# A nanobody against bacterial shikimate kinase

Shikimate kinase is a bacterial enzyme of the pathway that makes aromatic amino acids.

Target sequence: MLAVGTPTGRRRGVWISLIGFMGSGKSTVASLLGERALLPVVDLDREIVRREGAGIGELFRSRGETGFRAAELAALNALAPDADLVVACGGGLVTTPAAVARLRASGCVIWLDAPWETLQTRLAAAAAAGDDRPLLAAGDWEAARALDGARRPLYARAADFRVRTDQTAPEVTARRALTRHVAWQRQRAAVGT

Starting nanobody: QVQLQESGGGLVQAGGSLRLSCAASGNTISDYSIGWYRQAPGKERELVAGIFTEGITFYADSVKGRFTISRDNAKNTVYLQMNSLKPEDTAVYYCAVLPEGGGFPFNNFDYWGQGTQVTVSS

In silico complex, binder last:
């Protein structure tokens, strides 16, 4: 059961939340982390699609980025409050202070980080391997690089830990993430509420 | 869906200035990150400047220091101020929604307008 309860005696779930730009390895690491920790994995983008009944692209087209961020926050707040989870977050969640606050209230936030060159290589390889739609045109890579750069201070501010995903196997990354989560949990339990 | 209309192009002598406008209809422009692209005959379309929803701007090296992107929410318009124009800036200029993380550029988000011609004479 819970090591630390709320004042009302209700259990609050503990999350391991992964943030980072697209191509940082969030989905792969989340799956491996869920296996190691014996926790369900929530891919927040898939949860948004399920709740809204529309794809990510359609939500951006119809509601803009602002509307998508509202749907993202609503999906996050709808997760069961007593569930222990691994949460894989979209790359833009950190632009919403309320969403960051929600993640941090529930547990350890881990930034999966890689240099831009690594991110671009992974994204290009994923597109080549089976995606009918190219990830980005040449000029759009420059925009994506600019977006990654603009978001890096936000990832740094939101995270409890930064874990690099370049030059290490995803299994190592998942193990490091779990180690950080366990240490974080022990410190919270030792201090109490 | 957001529709973007470019205007403000024209013929200008080298060293001159122009201001391009990207006006949105149907949606609020500040809900989107907007980029200015250009395409010269026989060349690939290239991104020259952008402004994210949070207001952060960026520029291609070829235009940095000469071009300034800005947003006027009251007019629902993004501007590109182009100073110190050179003949190599001659192109059709387009505004479009910038790509976003989470797969956004790949889901039919390619609403290009007709563009606005900028011609810089020597």
């Amino acid at each position: 059961m819970l090591a630390v309860g709320t004042p009302t005696g209700r259990r609050r779930g503990v999350w391991i939340s992964l943030i980072g730009f697209m191509g940082s390895g969030k989905s792969t690491v989340a799956s491996l982390l869920g296996e190691r920790a014996l926790l369900p994995v929530v891919d927040l983008d898939r949860e948004i699609v399920r709740r809204e009944g529309a794809g990510i692209g359609e939500l951006f087209r119809s509601r803009g980025e602002t509307g998508f961020r509202a749907a993202e926050l609503a999906a996050l707040n709808a997760l069961a409050p007593d569930a222990d989870l691994v949460v894989a977050c979209g790359g833009g969640l950190v632009t919403t202070p309320a969403a960051v606050a929600r993640l941090r209230a529930s547990g350890c936030v881990i930034w999966l980080d890689a240099p831009w060159e690594t991110l671009q290589t992974r994204l290009a390889a994923a597109a080549a391997a089976g995606d009918d739609r190219p990830l980005l045109a040449a000029g759009d890579w420059e925009a994506a690089r600019a977006l990654d750069g603009a978001r890096r201070p936000l990832y740094a501010r939101a995270a409890d830990f930064r874990v690099r995903t370049d030059q290490t196997a995803p299994e190592v990354t998942a193990r490091r993430a779990l180690t950080r989560h366990v240490a974080w949990q022990r410190q919270r339990a030792a201090v109490g509420t | 869906q957001v529709q973007l209309q470019e205007s403000g192009g024209g013929l200008v002598q080298a060293g001159g200035s122009l201001r391009l406008s990207c006006a949105a209809s149907g949606n609020t422009i500040s809900d989107y990150s907007i980029g200015w692209y250009r395409q010269a005959p026989g060349k690939e379309r290239e991104l020259v400047a952008g402004i994210f929803t949070e207001g952060i701007t960026f520029y291609a090296d070829s235009v940095k220091g000469r071009f300034t992107i800005s947003r006027d929410n009251a007019k629902n318009t993004v501007y590109l101020q182009m100073n110190s124009l050179k003949p190599e800036d001659t192109a059709v200029y387009y505004c479009a929604v910038l790509p976003e993380g989470g797969g956004f550029p790949f889901n039919n988000f390619d609403y290009w307008g007709q563009g606005t011609q900028v011609t810089v004479s020597s």

Both chains are numbered sequentially, without an antibody numbering scheme. The site includes a helical stretch of the target around F60 and E65, a loop around L136, and a helix running from D140 to R151.

All structures are computed, and each change in binding reflects how a predictive model rates that variant's interface, with nothing measured. Each round makes substitutions in the binder's parent sequence, the best design so far.

## CDR1 and the CDR3 loop

Round 1 combines D31L and F106E. Binder D31 hydrogen-bonds to target E65 and T66, while F106 rests on target R133, P134 and L136. In our computational screen, the pair is predicted to weaken binding greatly, and the parent stays. No reliable complex emerges. Losing a polar anchor or putting charge on a greasy patch could each be responsible.

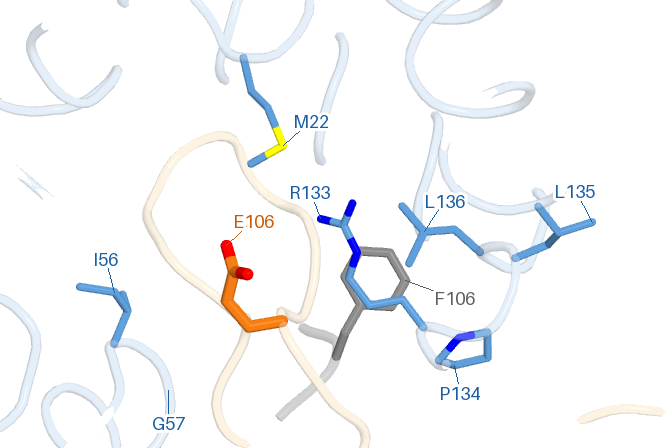
F106E near target R133, P134 and L136, with the old side chain gray, the new one orange and target residues blue. Only one of the repeated predictions is pictured each time, with dashes for its possible hydrogen bonds; the text counts only contacts that most of the models share.

Round 2 makes G101P, at a CDR3 glycine that grazes target M22, L147 and R151. Should G101P be adopted, the target is predicted to be held more tightly, so it enters the parent. Proline makes no consistent contact, but the binder repositions and its E54 gains a salt bridge to target R151. The ring may stiffen the loop in a useful shape.

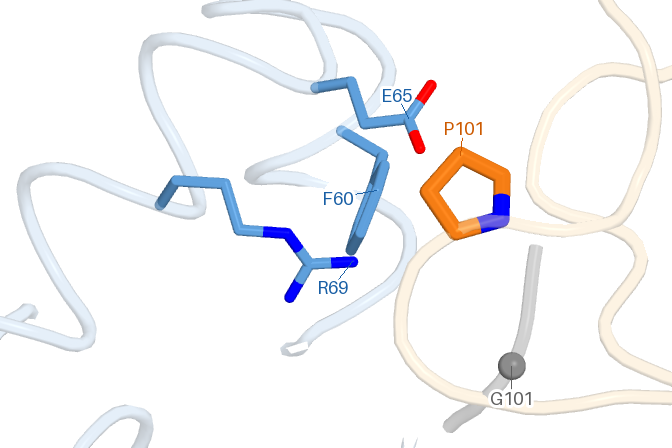
G101P with target F60, E65 and R69.

Round 3 tries P101E, replacing that proline, which has no regular partner. The sequence containing P101E is predicted to bind far more loosely and is dropped. The model cannot place it with confidence. Glutamate gives up the ring's constraint and adds a charge, either of which may disturb the loop.

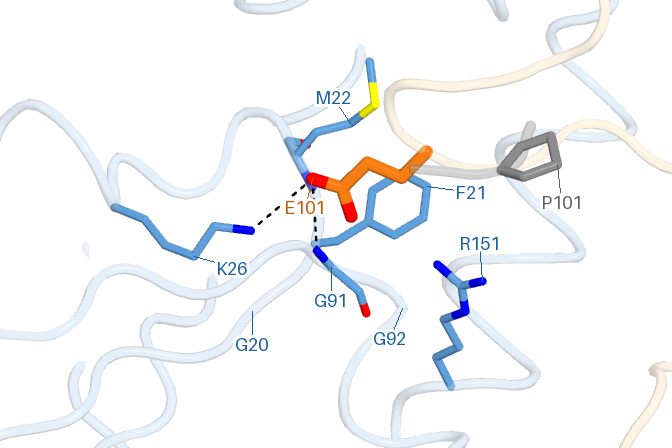
P101E with target F21, M22, K26 and R151.

Round 4 combines I56F, F104W and P105G. Binder I56 lies against target A150, while F104 and P105 only brush target M22. The screen predicts stronger binding, and all three are carried forward. F56 keeps the A150 contact, and W104 and G105 remain peripheral. Binder P99 and P101 now meet target D140 and M22, and the G103 backbone bonds to target D45. The loop may sit better, though no single substitution can be credited.

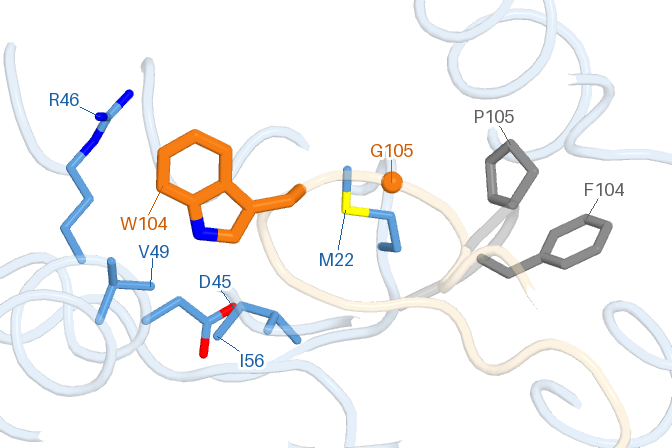
F104W and P105G with target M22, D45 and R46.

## CDR2 and the flanks of CDR3

Round 5 pairs the reversion F56I with G102N. Binder F56 covers target A150, and G102 skims target M22 and D45. With this pair, the target is expected to be held more weakly, so neither is kept. I56 still reaches A150 and N102 adds little, while the binder moves and its P101 leaves target M22. Either the aromatic ring or glycine's flexibility may be missed.

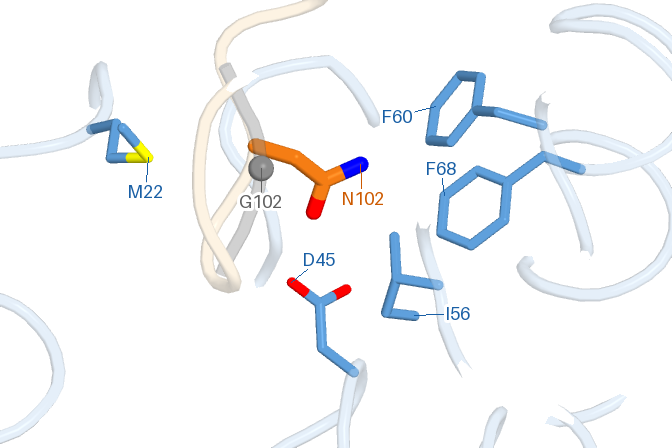
G102N with target M22, D45 and F68.

Round 6 makes L98H and F106V. Binder L98 grazes target F60, while F106 now nestles against target L136, W141 and A144. This sequence is predicted to bind more loosely and is set aside. In an altered pose, H98 brushes target D140 and A143, and V106 lies against target G57. Leaving the hydrophobic patch is a plausible cost, though histidine may contribute.

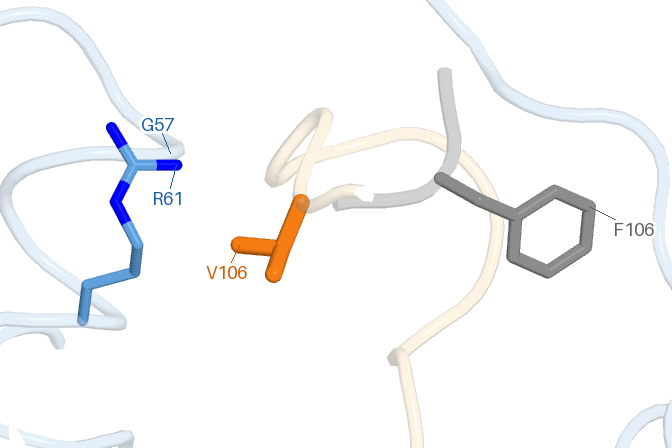
F106V with target G57 and R61.

Round 7 combines Y32Q, P99E and N107H. Binder Y32 hydrogen-bonds to the backbone of target R61 and G64, P99 touches target D140, and N107 leans on target F60. The screen predicts much weaker binding, and the parent stands. E99 forms a salt bridge with target R61, but Q32 and H107 make only glancing contact. One ion pair apparently cannot replace the lost bonds and packing.

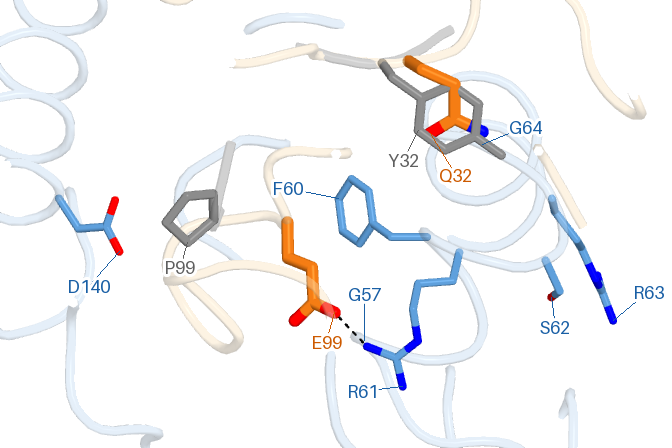
Y32Q and P99E with target R61, G64 and D140.

Round 8 tests L98R alone, at the leucine that skims target F60. Should it be adopted, the predicted hold on the target becomes far weaker, so L98 stays. R98 pairs with target D140, but binder D31, F58 and P99 lose packing against target T66, A146 and D140, respectively. In this parent, accommodating arginine seems to cost more than its salt bridge returns.

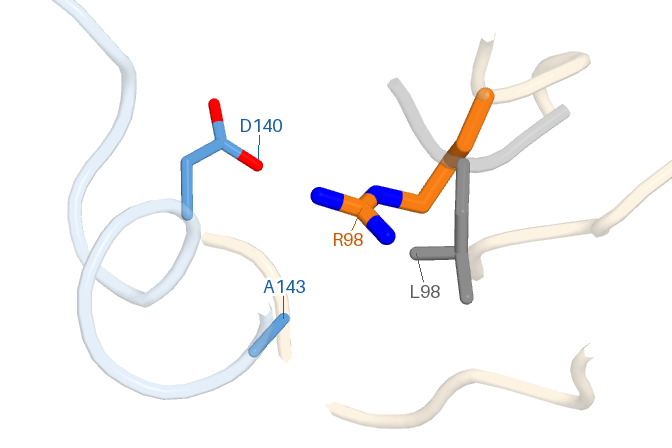
L98R with target D140 and A143.

Round 9 pairs S33V with N107G. Binder S33 lightly touches target E65, and N107 rests on target F60. The resulting sequence is predicted to bind much more loosely and is discarded. V33 stays marginal, and the G107 backbone bonds to target D140 as the binder reorients. Binder E54, F58 and P99 all lose contacts, which may outweigh that bond.

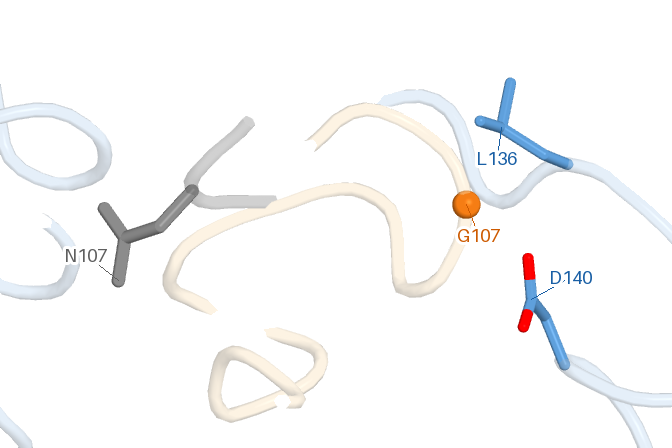
N107G with target L136 and D140.

## CDR2 and the middle of CDR3

Round 10 makes F56D, at the ring covering target A150. In the screen, F56D is predicted to weaken binding sharply and is rejected. No dependable pose is found. A carboxylate is costly to strip of water, and alanine's methyl group offers it no compensation.

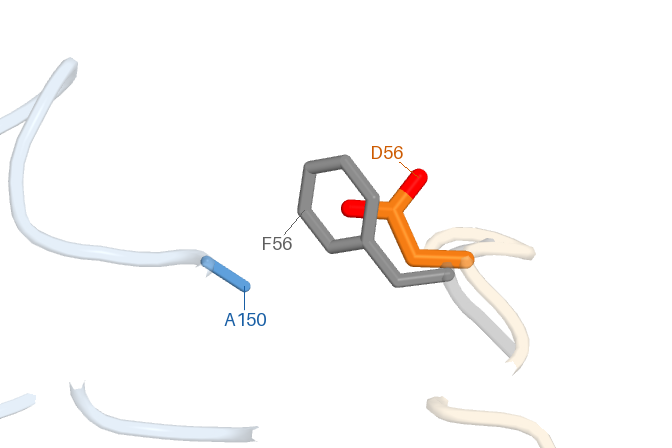
F56D with target A150.

Round 11 tries E54D. Binder E54 touches target T95 and forms a salt bridge with target R151, despite lying near the like charge of target E65. With E54D, the target is expected to be held more weakly, and the parent is unchanged. D54 has no lasting partner, and the binder shifts, bringing CDR3 against target R133. Aspartate keeps the charge but probably lacks the reach.

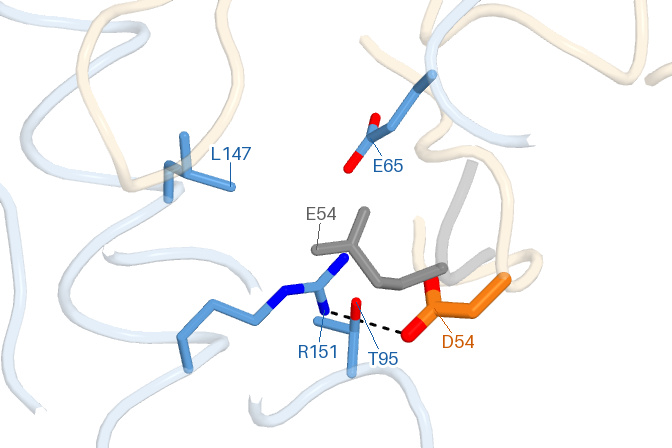
E54D with target E65, T95 and R151.

Round 12 makes G103L, at the glycine whose backbone bonds to target D45. The sequence containing G103L is predicted to bind more tightly and becomes the parent. L103 settles against target F60, binder P101 reaches target A144, and W104 meets target L136 and W141 as F106 leaves L136. Burying these nonpolar surfaces plausibly repays the lost hydrogen bond.

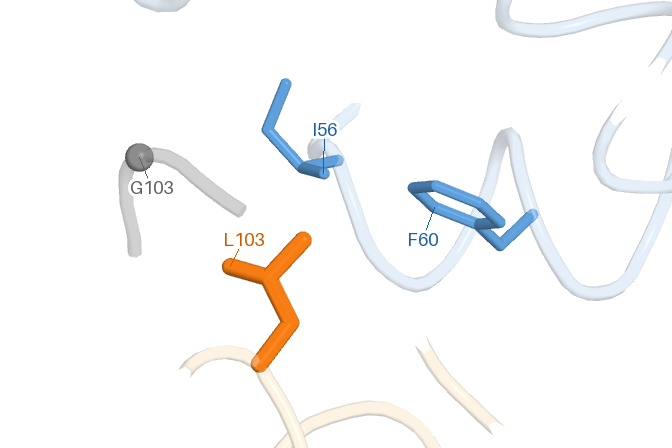
G103L with target I56 and F60.

Round 13 combines S33T and F106W. Binder S33 now hydrogen-bonds to target E65, and F106 lies against target G57. The screen predicts far weaker binding, and neither is retained. T33 keeps its bond and W106 gains a backbone hydrogen bond with target R61, but binder Y32, T53 and E54 lose polar links to target G64, E65 and R151. Extra bulk at either position may pull this network apart.

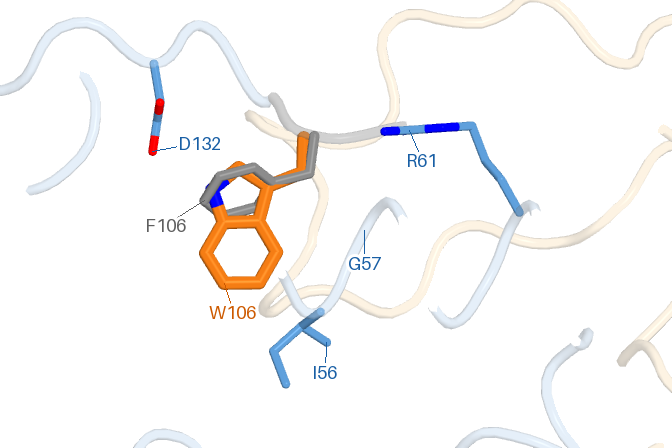
F106W with target I56, G57 and R61.

## The aromatic contacts and the base of CDR3

Round 14 tests F58I, where the binder's ring rests on target E142 and A143. Should F58I be adopted, the target is predicted to be held about equally tightly, so the parent keeps F58. I58 touches only A143, and binder Y32 gains contact with target R61. A smaller hydrophobic group appears sufficient here.

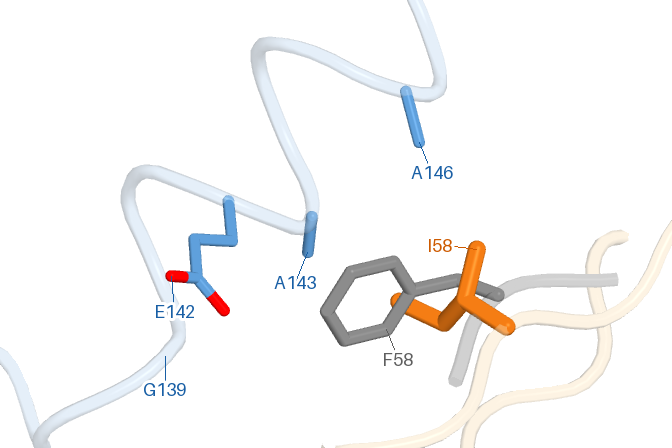
F58I with target E142, A143 and A146.

Round 15 makes F56W, at a ring that now spans target A146, L147 and A150. This sequence is predicted to bind far more loosely and is dropped. Tryptophan touches the same residues, so the contacts do not explain the loss.

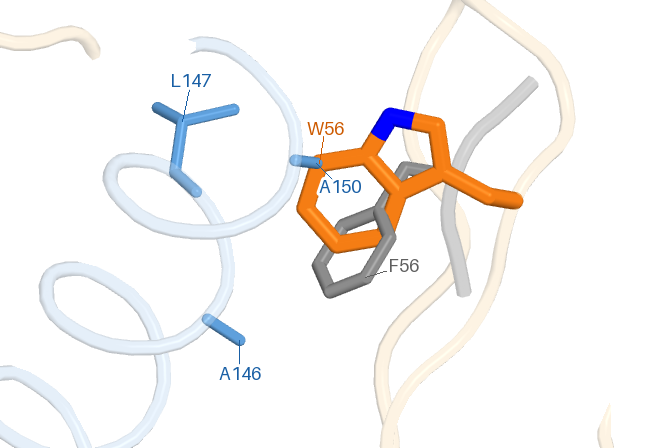
F56W with target A146, L147 and A150.

Round 16 tries Y32E, at the tyrosine that covers target G64 and bonds to the backbone there and at target R61. The screen predicts much weaker binding, and Y32 stays. E32 merely brushes target F60, G64 and E65, and the binder moves, pulling its F56 off target A146 and L147. Like glutamine, glutamate seems unable to replace the ring and hydroxyl, and target E65 may repel it.

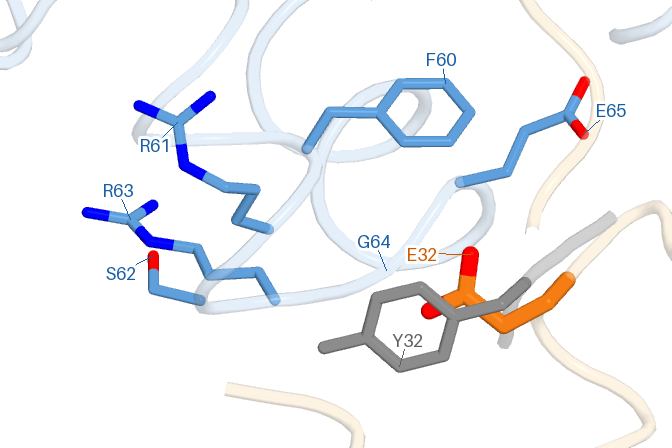
Y32E with target R61, G64 and E65.

Round 17 pairs L98R with D110S. Neither binder residue holds a stable contact in this parent. With both adopted, the target is predicted to be held more tightly, and they are carried forward. R98 forms a salt bridge with target D140, and both R98 and S110 hydrogen-bond to the backbone of target L135. Removing the aspartate may free arginine to face the target. However, the parent has also gained L103 since round 8, so D110S cannot take sole credit for the reversal.

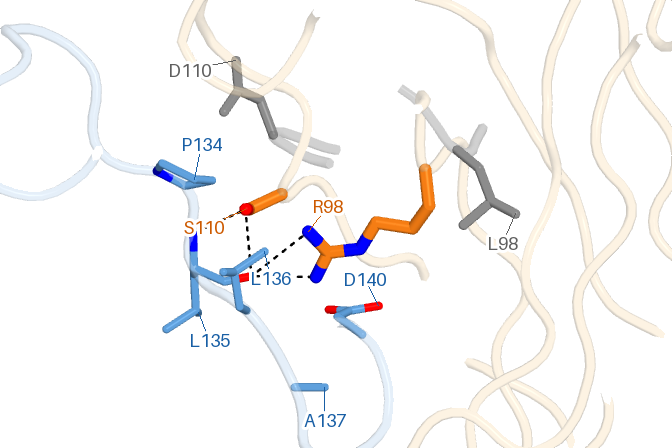
L98R and D110S with target L135 and D140.

## The assembled interface

The best design carries I56F, L98R, G101P, G103L, F104W, P105G and D110S. Its interface is modelled with confidence, and its predicted binding is far stronger than the starting nanobody's.

Final sequence: QVQLQESGGGLVQAGGSLRLSCAASGNTISDYSIGWYRQAPGKERELVAGIFTEGFTFYADSVKGRFTISRDNAKNTVYLQMNSLKPEDTAVYYCAVRPEPGLWGFNNFSYWGQGTQVTVSS

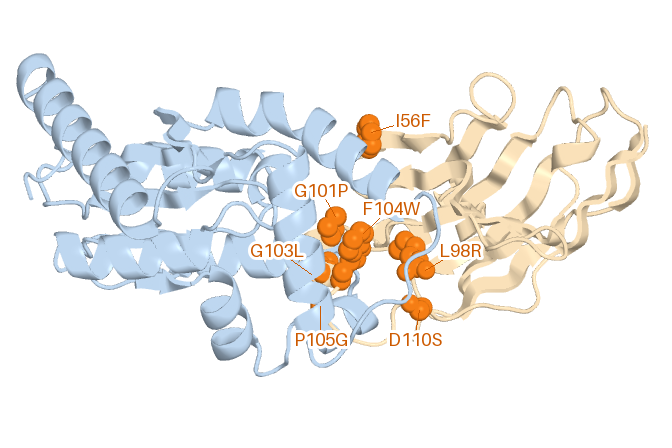
The whole final complex, with the target pale blue, the binder pale orange and side chains that differ from the start as orange spheres.

## What the target wants

The predictions favor nonpolar packing in three places. Target F60 takes binder L103 and its neighbors, the patch around target L136 and W141 takes W104, and target A146, L147 and A150 take F56. Binder position 58 tolerates isoleucine. Proline is preferred at 101, and every variant that replaces F106 fares worse, though none isolates it.

They also favor well-placed polar groups: binder D31 and Y32 along the target's R61 to T66 stretch, and E54 long enough to reach target R151. Binder R98 suits target D140, but is favored only in the design that also carries L103 and S110.

The predictions disfavor acids at binder positions 32, 56 and 101, tryptophan at 56, aspartate at 54, and new salt bridges that come at the expense of existing packing.